# A nanobody on the greasy, acidic face of TusB

The target is TusB, a subunit of the bacterial sulfurtransferase complex that helps modify tRNA, here from Gammaproteobacteria. The chosen site poses a mixed chemical problem. Its center is hydrophobic, built from leucine, valine, phenylalanine and proline side chains, but several aspartates sit close around it. A binder has to cover the greasy surface while giving those negative charges suitable partners. The binder is a nanobody, a single antibody domain that reaches its target mainly through three loops, CDR1, CDR2 and CDR3.

The structures are computed, and every effect on binding is a reasonable guess from a structure prediction model, not a laboratory result. Residues are numbered sequentially along each chain.

Target sequence: MIHLVTSTTALHDAMDWLTPDDLVIVAGDALNAVHEVDAIPCRVLAFADDQVLFPHVAIDTITPDEWIDLLETSPCRTWS

Starting nanobody: EVQLVESGGGLVQTGDSLRLSCAASGSISRFSIMAWFRQAPGKQRELVARVNSDGSTYYADFAKVRFTISRDTAKQTVYLQMSSLRPEDTAVYYCAVRQRNPLYWGQGTQVTVSS

Predicted structure:
Amino acid sequence: MIHLVTSTTALHDAMDWLTPDDLVIVAGDALNAVHEVDAIPCRVLAFADDQVLFPHVAIDTITPDEWIDLLETSPCRTWS
Amino acid sequence: EVQLVESGGGLVQTGDSLRLSCAASGSISRFSIMAWFRQAPGKQRELVARVNSDGSTYYADFAKVRFTISRDTAKQTVYLQMSSLRPEDTAVYYCAVRQRNPLYWGQGTQVTVSS
Repeated sequence: MIHLVTSTTALHDAMDWLTPDDLVIVAGDALNAVHEVDAIPCRVLAFADDQVLFPHVAIDTITPDEWIDLLETSPCRTWS
Repeated sequence: EVQLVESGGGLVQTGDSLRLSCAASGSISRFSIMAWFRQAPGKQRELVARVNSDGSTYYADFAKVRFTISRDTAKQTVYLQMSSLRPEDTAVYYCAVRQRNPLYWGQGTQVTVSS
């Protein structure tokens, strides 16, 4: 399952629901908290356009085309 | 559709101050992220400062002391107050807003600091 996390509060709320087979997409202000939470048990990506706003955060990125491809094949839960 | 218009650039001397403005010409959320970037000739565009959704701010190291970002939500405008300007601050300054992906970019305003 894909977890789209759009705030720092949302990241903390989602942590208890994550499994190793999940994917976390952090968006907007959630990037401020990515390295401050305990170990996330799955892959974590950010939108490329968001990463330019947060240049101090080391994180792998996803393009808009890759995002569309993921949504076509996987369920997504949004946390805000 | 959101369009961003920067203003306030110009030619100034070392030590001068300058205030940049960027106004949005469409409705934007008060919770959007707004930012200033700059690009000097032959260099990559770099973040100068950002106002987060909660109103908190972030500054690049070169900007922390000399620059102040602020936002007027009612006017949908973000400002960059620049002081103690140096020749290395010469660049095109761009405004950006993030509501959803992608970012919306302004066309830029030129700042030139002569020695």

In the starting model, the binder's Ile33 (CDR1) packs against the target's Gly28, Asp29 and Phe54. From CDR2, Arg50 covers Leu53 and Phe54 and hydrogen-bonds to the backbone of Leu53, Ser53 hydrogen-bonds to Asp29, and Tyr58 rests on His56. From CDR3, Arg98 forms a salt bridge with Asp50, Asn101 packs on Phe47, and Leu103 sits by Asp49 and Leu53. The framework residues Phe37 and Leu47 add hydrophobic contact with Val52, Leu53 and Pro55.

## The CDR3 edge near Asp49

The first variant is Pro102→Arg, in CDR3. In the starting design, Pro102 only grazes the target's Asp49. The change is computed to be favorable, by a plain margin, so Arg102 is carried forward into the parent. The new side chain makes no steady contact, so the model does not show directly where the gain comes from. A positive charge near an acidic part of the target may help at longer range, but that is an inference.

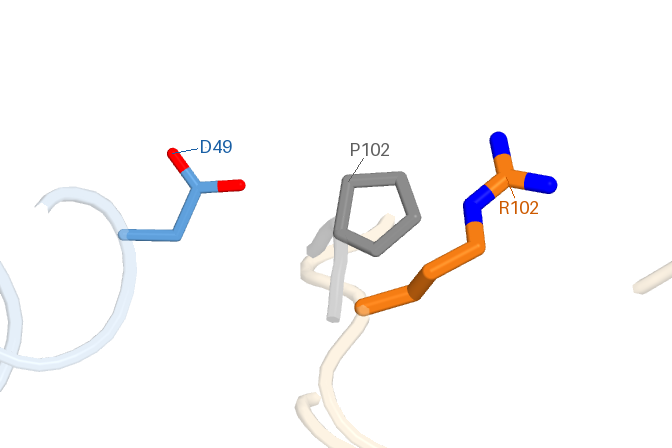
Close-up of Pro102→Arg, with the old side chain in gray, the new one in orange and the target's Asp49 in blue. Each close-up shows one of several predicted models, with close polar atoms joined by dashes; the text follows the consensus of the predictions, so the two can differ.

## Partners for Asp29 and Asp50

Ser53→Trp changes a small CDR2 residue that hydrogen-bonds to the target's Asp29 through both its backbone and its side chain. The modelled interaction gets much weaker, and the parent stays. Trp53 has no confidently placed contacts. Its bulk is probably hard to fit where a small polar residue sat.

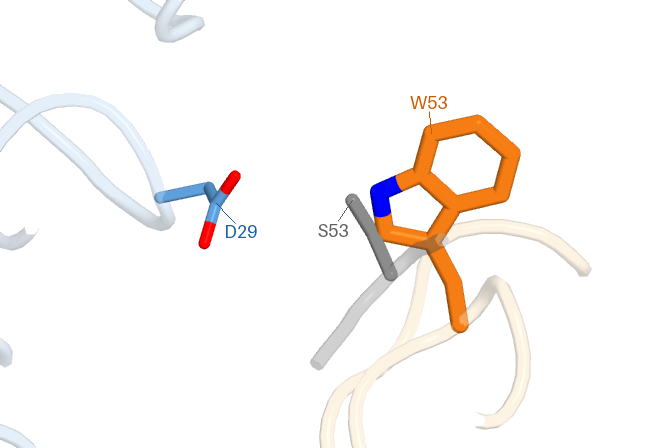
Close-up of Ser53→Trp beside the target's Asp29.

Arg98→Tyr is in CDR3, where the parent's arginine packs on Gly28 and Leu53 and pairs with the negative charge of Asp50. This change is strongly disfavored by the calculation, and Arg98 is kept. The model gives tyrosine no reliable position. Tyrosine is neutral at ordinary pH, so it cannot replace the salt bridge, which is a likely part of the loss.

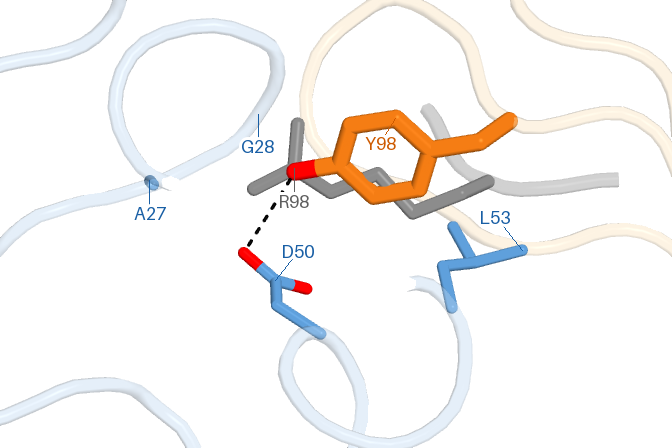
Close-up of Arg98→Tyr with the target's Ala27, Gly28, Asp50 and Leu53.

## The CDR2 face over Leu53, Phe54 and His56

Tyr58→His replaces the CDR2 side chain that rests on the target's His56. The variant is much less likely to bind, by the model, and the parent is unchanged. His58 has no dependable pose. Histidine is also aromatic, but it is smaller and more polar than tyrosine, so it probably offers less surface to cover His56.

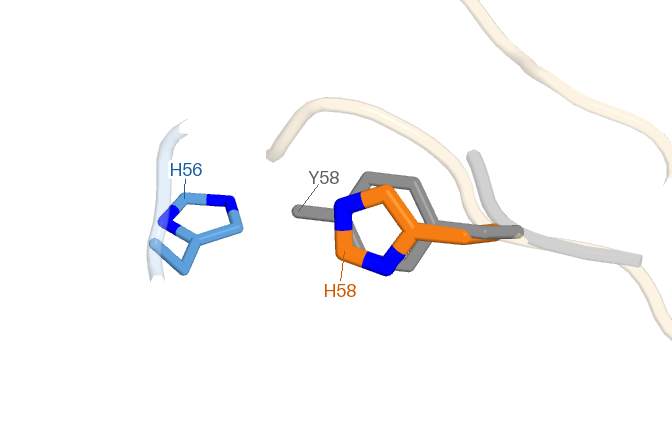
Close-up of Tyr58→His with the target's His56.

Arg50→Ser removes a long side chain that does several jobs in the parent: it hydrogen-bonds to Asn32 and to the backbone of Leu53, and it packs over Leu53 and Phe54. The change is computed to be strongly unfavorable, so Arg50 remains. No trustworthy contacts are modelled for Ser50, which is probably too short to do the same work.

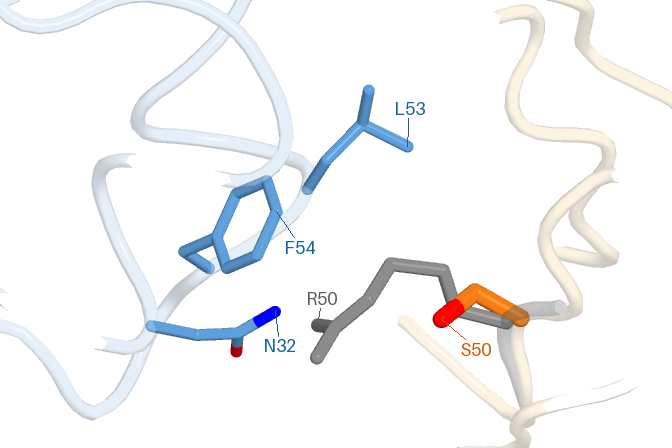
Close-up of Arg50→Ser, laid onto the earlier design's pose, with the target's Asn32, Leu53 and Phe54.

Arg50→Tyr tests a large aromatic side chain in the same place, against the same hydrogen bonds and packing. Here too the modelled interaction gets far weaker, and the parent keeps its arginine. The position of Tyr50 is uncertain. Bulk alone does not seem to be enough, which suggests that arginine's combination of length, charge and hydrogen bonding matters.

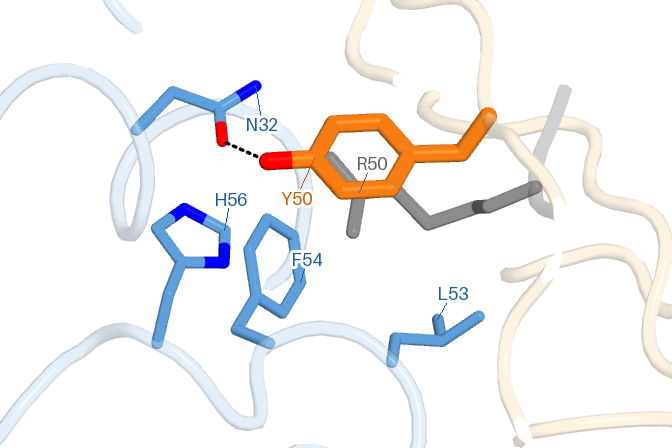
Close-up of Arg50→Tyr with the target's Asn32, Leu53, Phe54 and His56.

Tyr58→Leu returns to the residue over His56 and swaps its aromatic ring for a smaller, purely hydrophobic side chain. The calculation strongly disfavors it, and Tyr58 stays. Leu58 is not placed with confidence. Histidine keeps an aromatic ring and leucine keeps hydrophobicity, yet neither substitutes for tyrosine, so the site may need its larger ring.

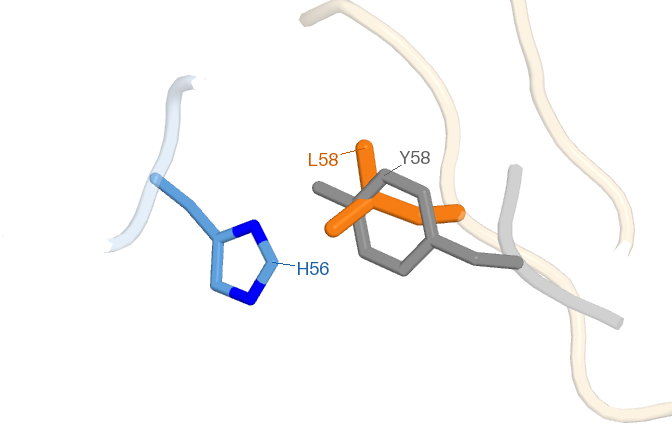
Close-up of Tyr58→Leu with the target's His56.

## The hydrophobic middle and its Asp29 border

Ile33→Val trims a CDR1 side chain that packs on the target's Gly28, Asp29 and Phe54. Small as the change is, the variant is far less likely to bind, by the model, and the parent stands. Val33 has no confident pose. Valine is slightly smaller, so lost packing is a plausible cause, though the size of the drop is more than the contacts can explain.

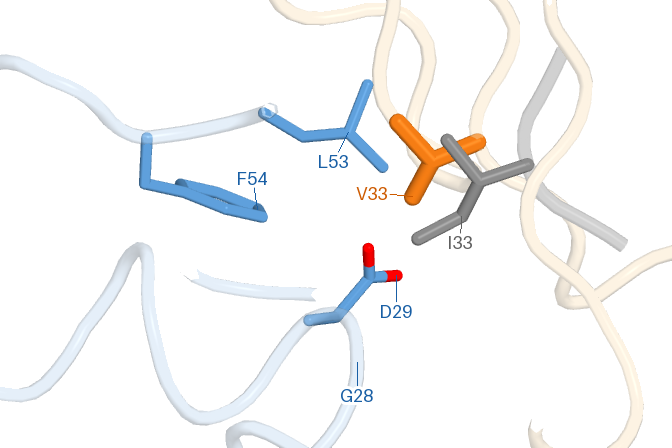
Close-up of Ile33→Val with the target's Gly28, Asp29, Leu53 and Phe54.

Leu103→Val makes a similar trim in CDR3, where the parent's leucine packs on Leu53. The change is computed to be unfavorable, plainly but not drastically, and Leu103 is retained. The model does not settle valine's contacts. The shorter side chain probably covers less of the hydrophobic surface.

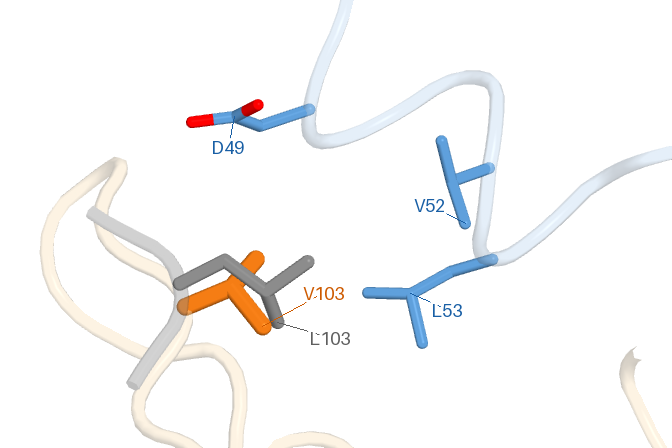
Close-up of Leu103→Val with the target's Asp49, Val52 and Leu53.

Ser53→Thr goes back to the CDR2 residue that hydrogen-bonds twice to Asp29, and adds one methyl group. The calculation is indifferent: the variant ranks about level with the parent, which is not replaced. Thr53 keeps both the backbone and the side-chain hydrogen bond and also packs on Asp29. Threonine keeps serine's hydroxyl, which fits the neutral result, and the extra packing brings no predicted gain.

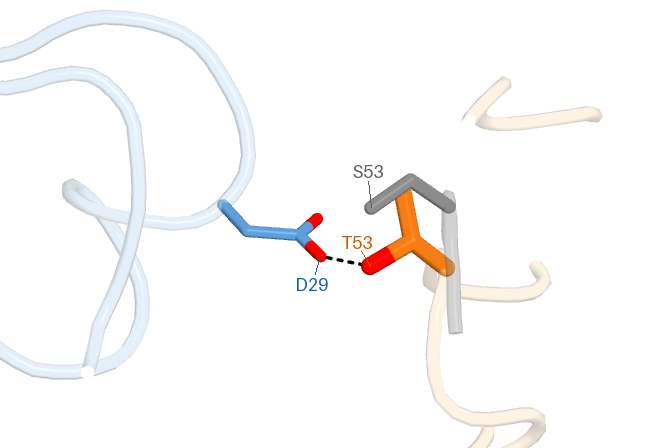
Close-up of Ser53→Thr beside the target's Asp29.

Leu103→Pro puts a rigid residue where the parent's leucine packs on Leu53. The modelled interaction gets much weaker, and the parent is kept. Pro103 has no reliable placement. Proline is smaller than leucine and restricts the backbone, and either property could disturb this part of CDR3.

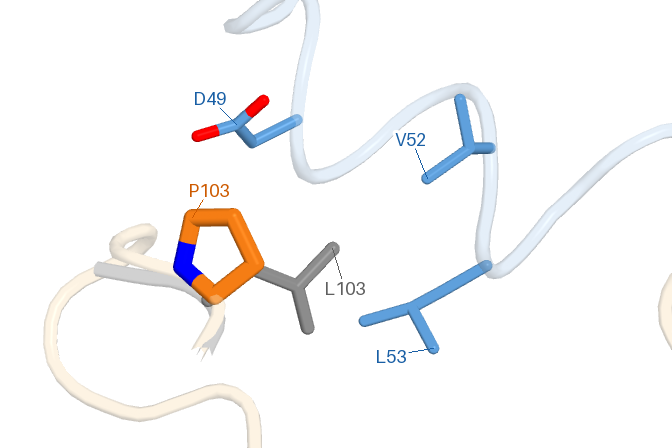
Close-up of Leu103→Pro, laid onto the earlier design's pose, with the target's Asp49, Val52 and Leu53.

Ile33→Arg brings a long, charged side chain to the CDR1 position that packs on Gly28, Asp29 and Phe54. It is strongly disfavored by the calculation, so Ile33 stays in the parent. No confident contacts appear for Arg33. Asp29 and Asp50 are nearby, but their negative charge evidently does not rescue the change in the model; a charged group probably suits this packed spot poorly.

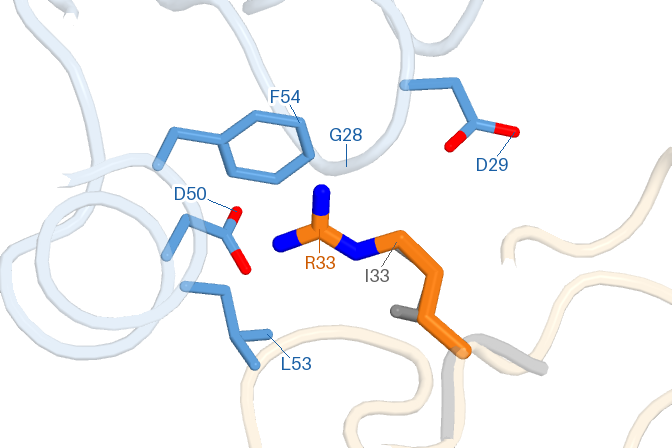
Close-up of Ile33→Arg, laid onto the earlier design's pose, with the target's Gly28, Asp29, Asp50, Leu53 and Phe54.

Ile33→Tyr offers an aromatic side chain at the same position, in place of the same isoleucine packing. The variant is much less likely to bind, by the model, and the parent is again unchanged. Tyr33 is not confidently posed. With a smaller, a charged and a larger residue all predicted to lose here, the position appears closely matched to isoleucine's size and greasiness.

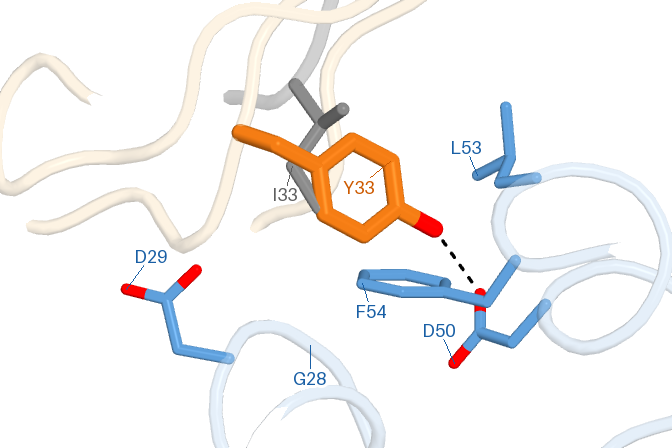
Close-up of Ile33→Tyr with the target's Gly28, Asp29, Asp50, Leu53 and Phe54.

## Charge and polarity at the acidic rim

Arg98→Lys keeps the positive charge at the CDR3 position that pairs with Asp50 and packs on Gly28 and Leu53. Even so, the change is computed to be strongly unfavorable, and Arg98 remains. Lys98 has no dependable pose. Charge alone therefore seems insufficient; arginine's larger, flatter end group may be needed as well.

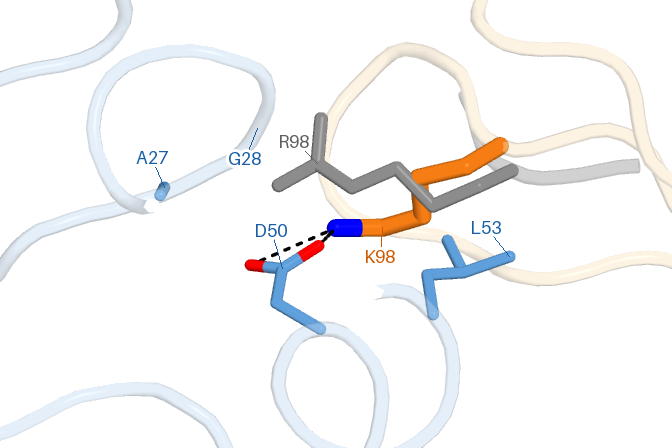
Close-up of Arg98→Lys with the target's Ala27, Gly28, Asp50 and Leu53.

Asn52→Ser shortens a CDR2 residue that, in the parent, lies near Asp29, Asn32 and Phe54 with hardly any contact. The modelled interaction gets much stronger, and Ser52 joins Arg102 in the new parent. Ser52 hydrogen-bonds to Asp29, while neighboring Ser53 loses its side-chain hydrogen bond to that residue. Elsewhere, Ile33 and Leu47 now pack on Leu53, and Tyr58 reaches Pro55. The smaller side chain may let CDR2 sit better against the target, but the contacts cannot prove it.

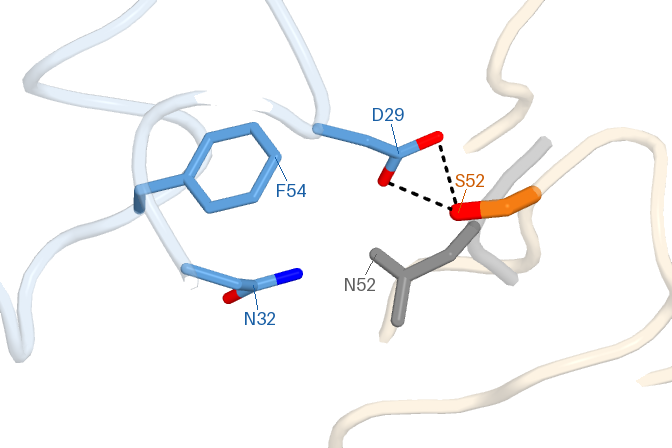
Close-up of Asn52→Ser with the target's Asp29, Asn32 and Phe54.

## The CDR3 residue beside Arg98

Gln99→Leu exchanges a polar side chain for a hydrophobic one at a position with no steady target contact in the parent. The predicted effect is negligible, and the parent is kept. Leu99 makes no steady contact either, which is consistent with the flat result.

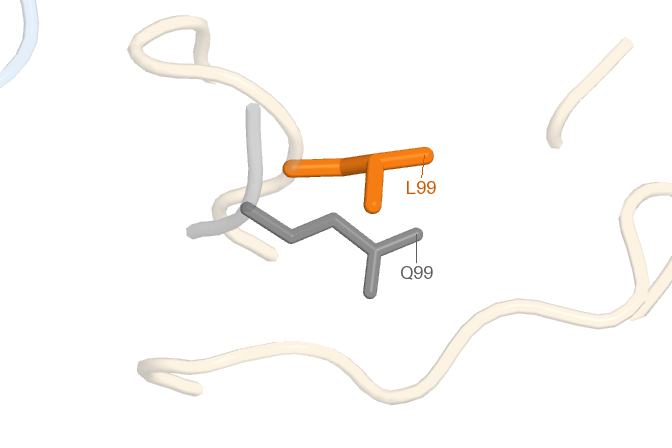
Close-up of Gln99→Leu, where no target residue is near enough to be drawn.

## The resulting design

The best design overall carries two changes from the start, Pro102→Arg and Asn52→Ser. It is predicted to be far better than the starting nanobody, though its modelled interface is only moderately confident.

Final nanobody: EVQLVESGGGLVQTGDSLRLSCAASGSISRFSIMAWFRQAPGKQRELVARVSSDGSTYYADFAKVRFTISRDTAKQTVYLQMSSLRPEDTAVYYCAVRQRNRLYWGQGTQVTVSS

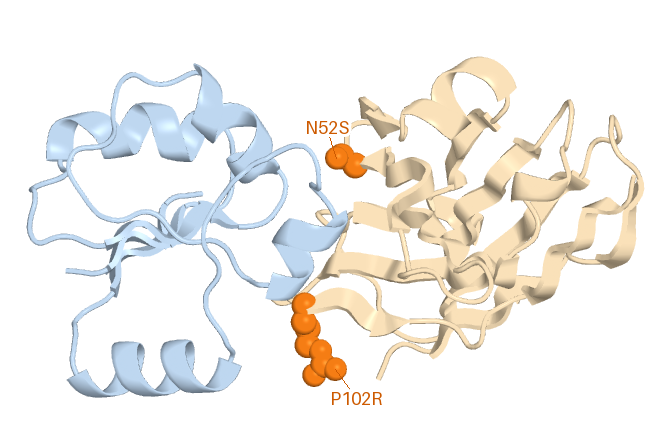
The whole final complex, with the target in pale blue, the binder in pale orange and the changed side chains, Ser52 and Arg102, as orange spheres.

## What this target wants from a binder

The predictions favor a hydrophobic core with well-fitted side chains. Position 33 wants isoleucine: valine, arginine and tyrosine are all computed to be much poorer. Position 103 wants leucine, with valine a plain loss and proline a larger one. Position 58 wants tyrosine over His56 and Pro55, since neither histidine nor leucine replaces it.

Around that core, the model favors arginine at two places. Arg98 answers Asp50, and lysine's charge alone does not suffice. Arg50 combines hydrogen bonds to Asn32 and the Leu53 backbone with packing on Leu53 and Phe54, which neither serine nor tyrosine reproduces.

Facing Asp29, small hydroxyl side chains look best. Serine at position 52 gives the largest predicted gain, seen only with Arg102 already present. At position 53, serine and threonine are about equal and tryptophan is strongly disfavored, but these were compared before Ser52 took over the contact with Asp29, so that preference may have shifted. Arg102 is also favored, for reasons the contacts leave open, and position 99 seems tolerant of the one change tried.

The things to avoid are bulk beside Asp29, charge in the Ile33 packing site, and trimming the residues that cover Leu53 and Phe54.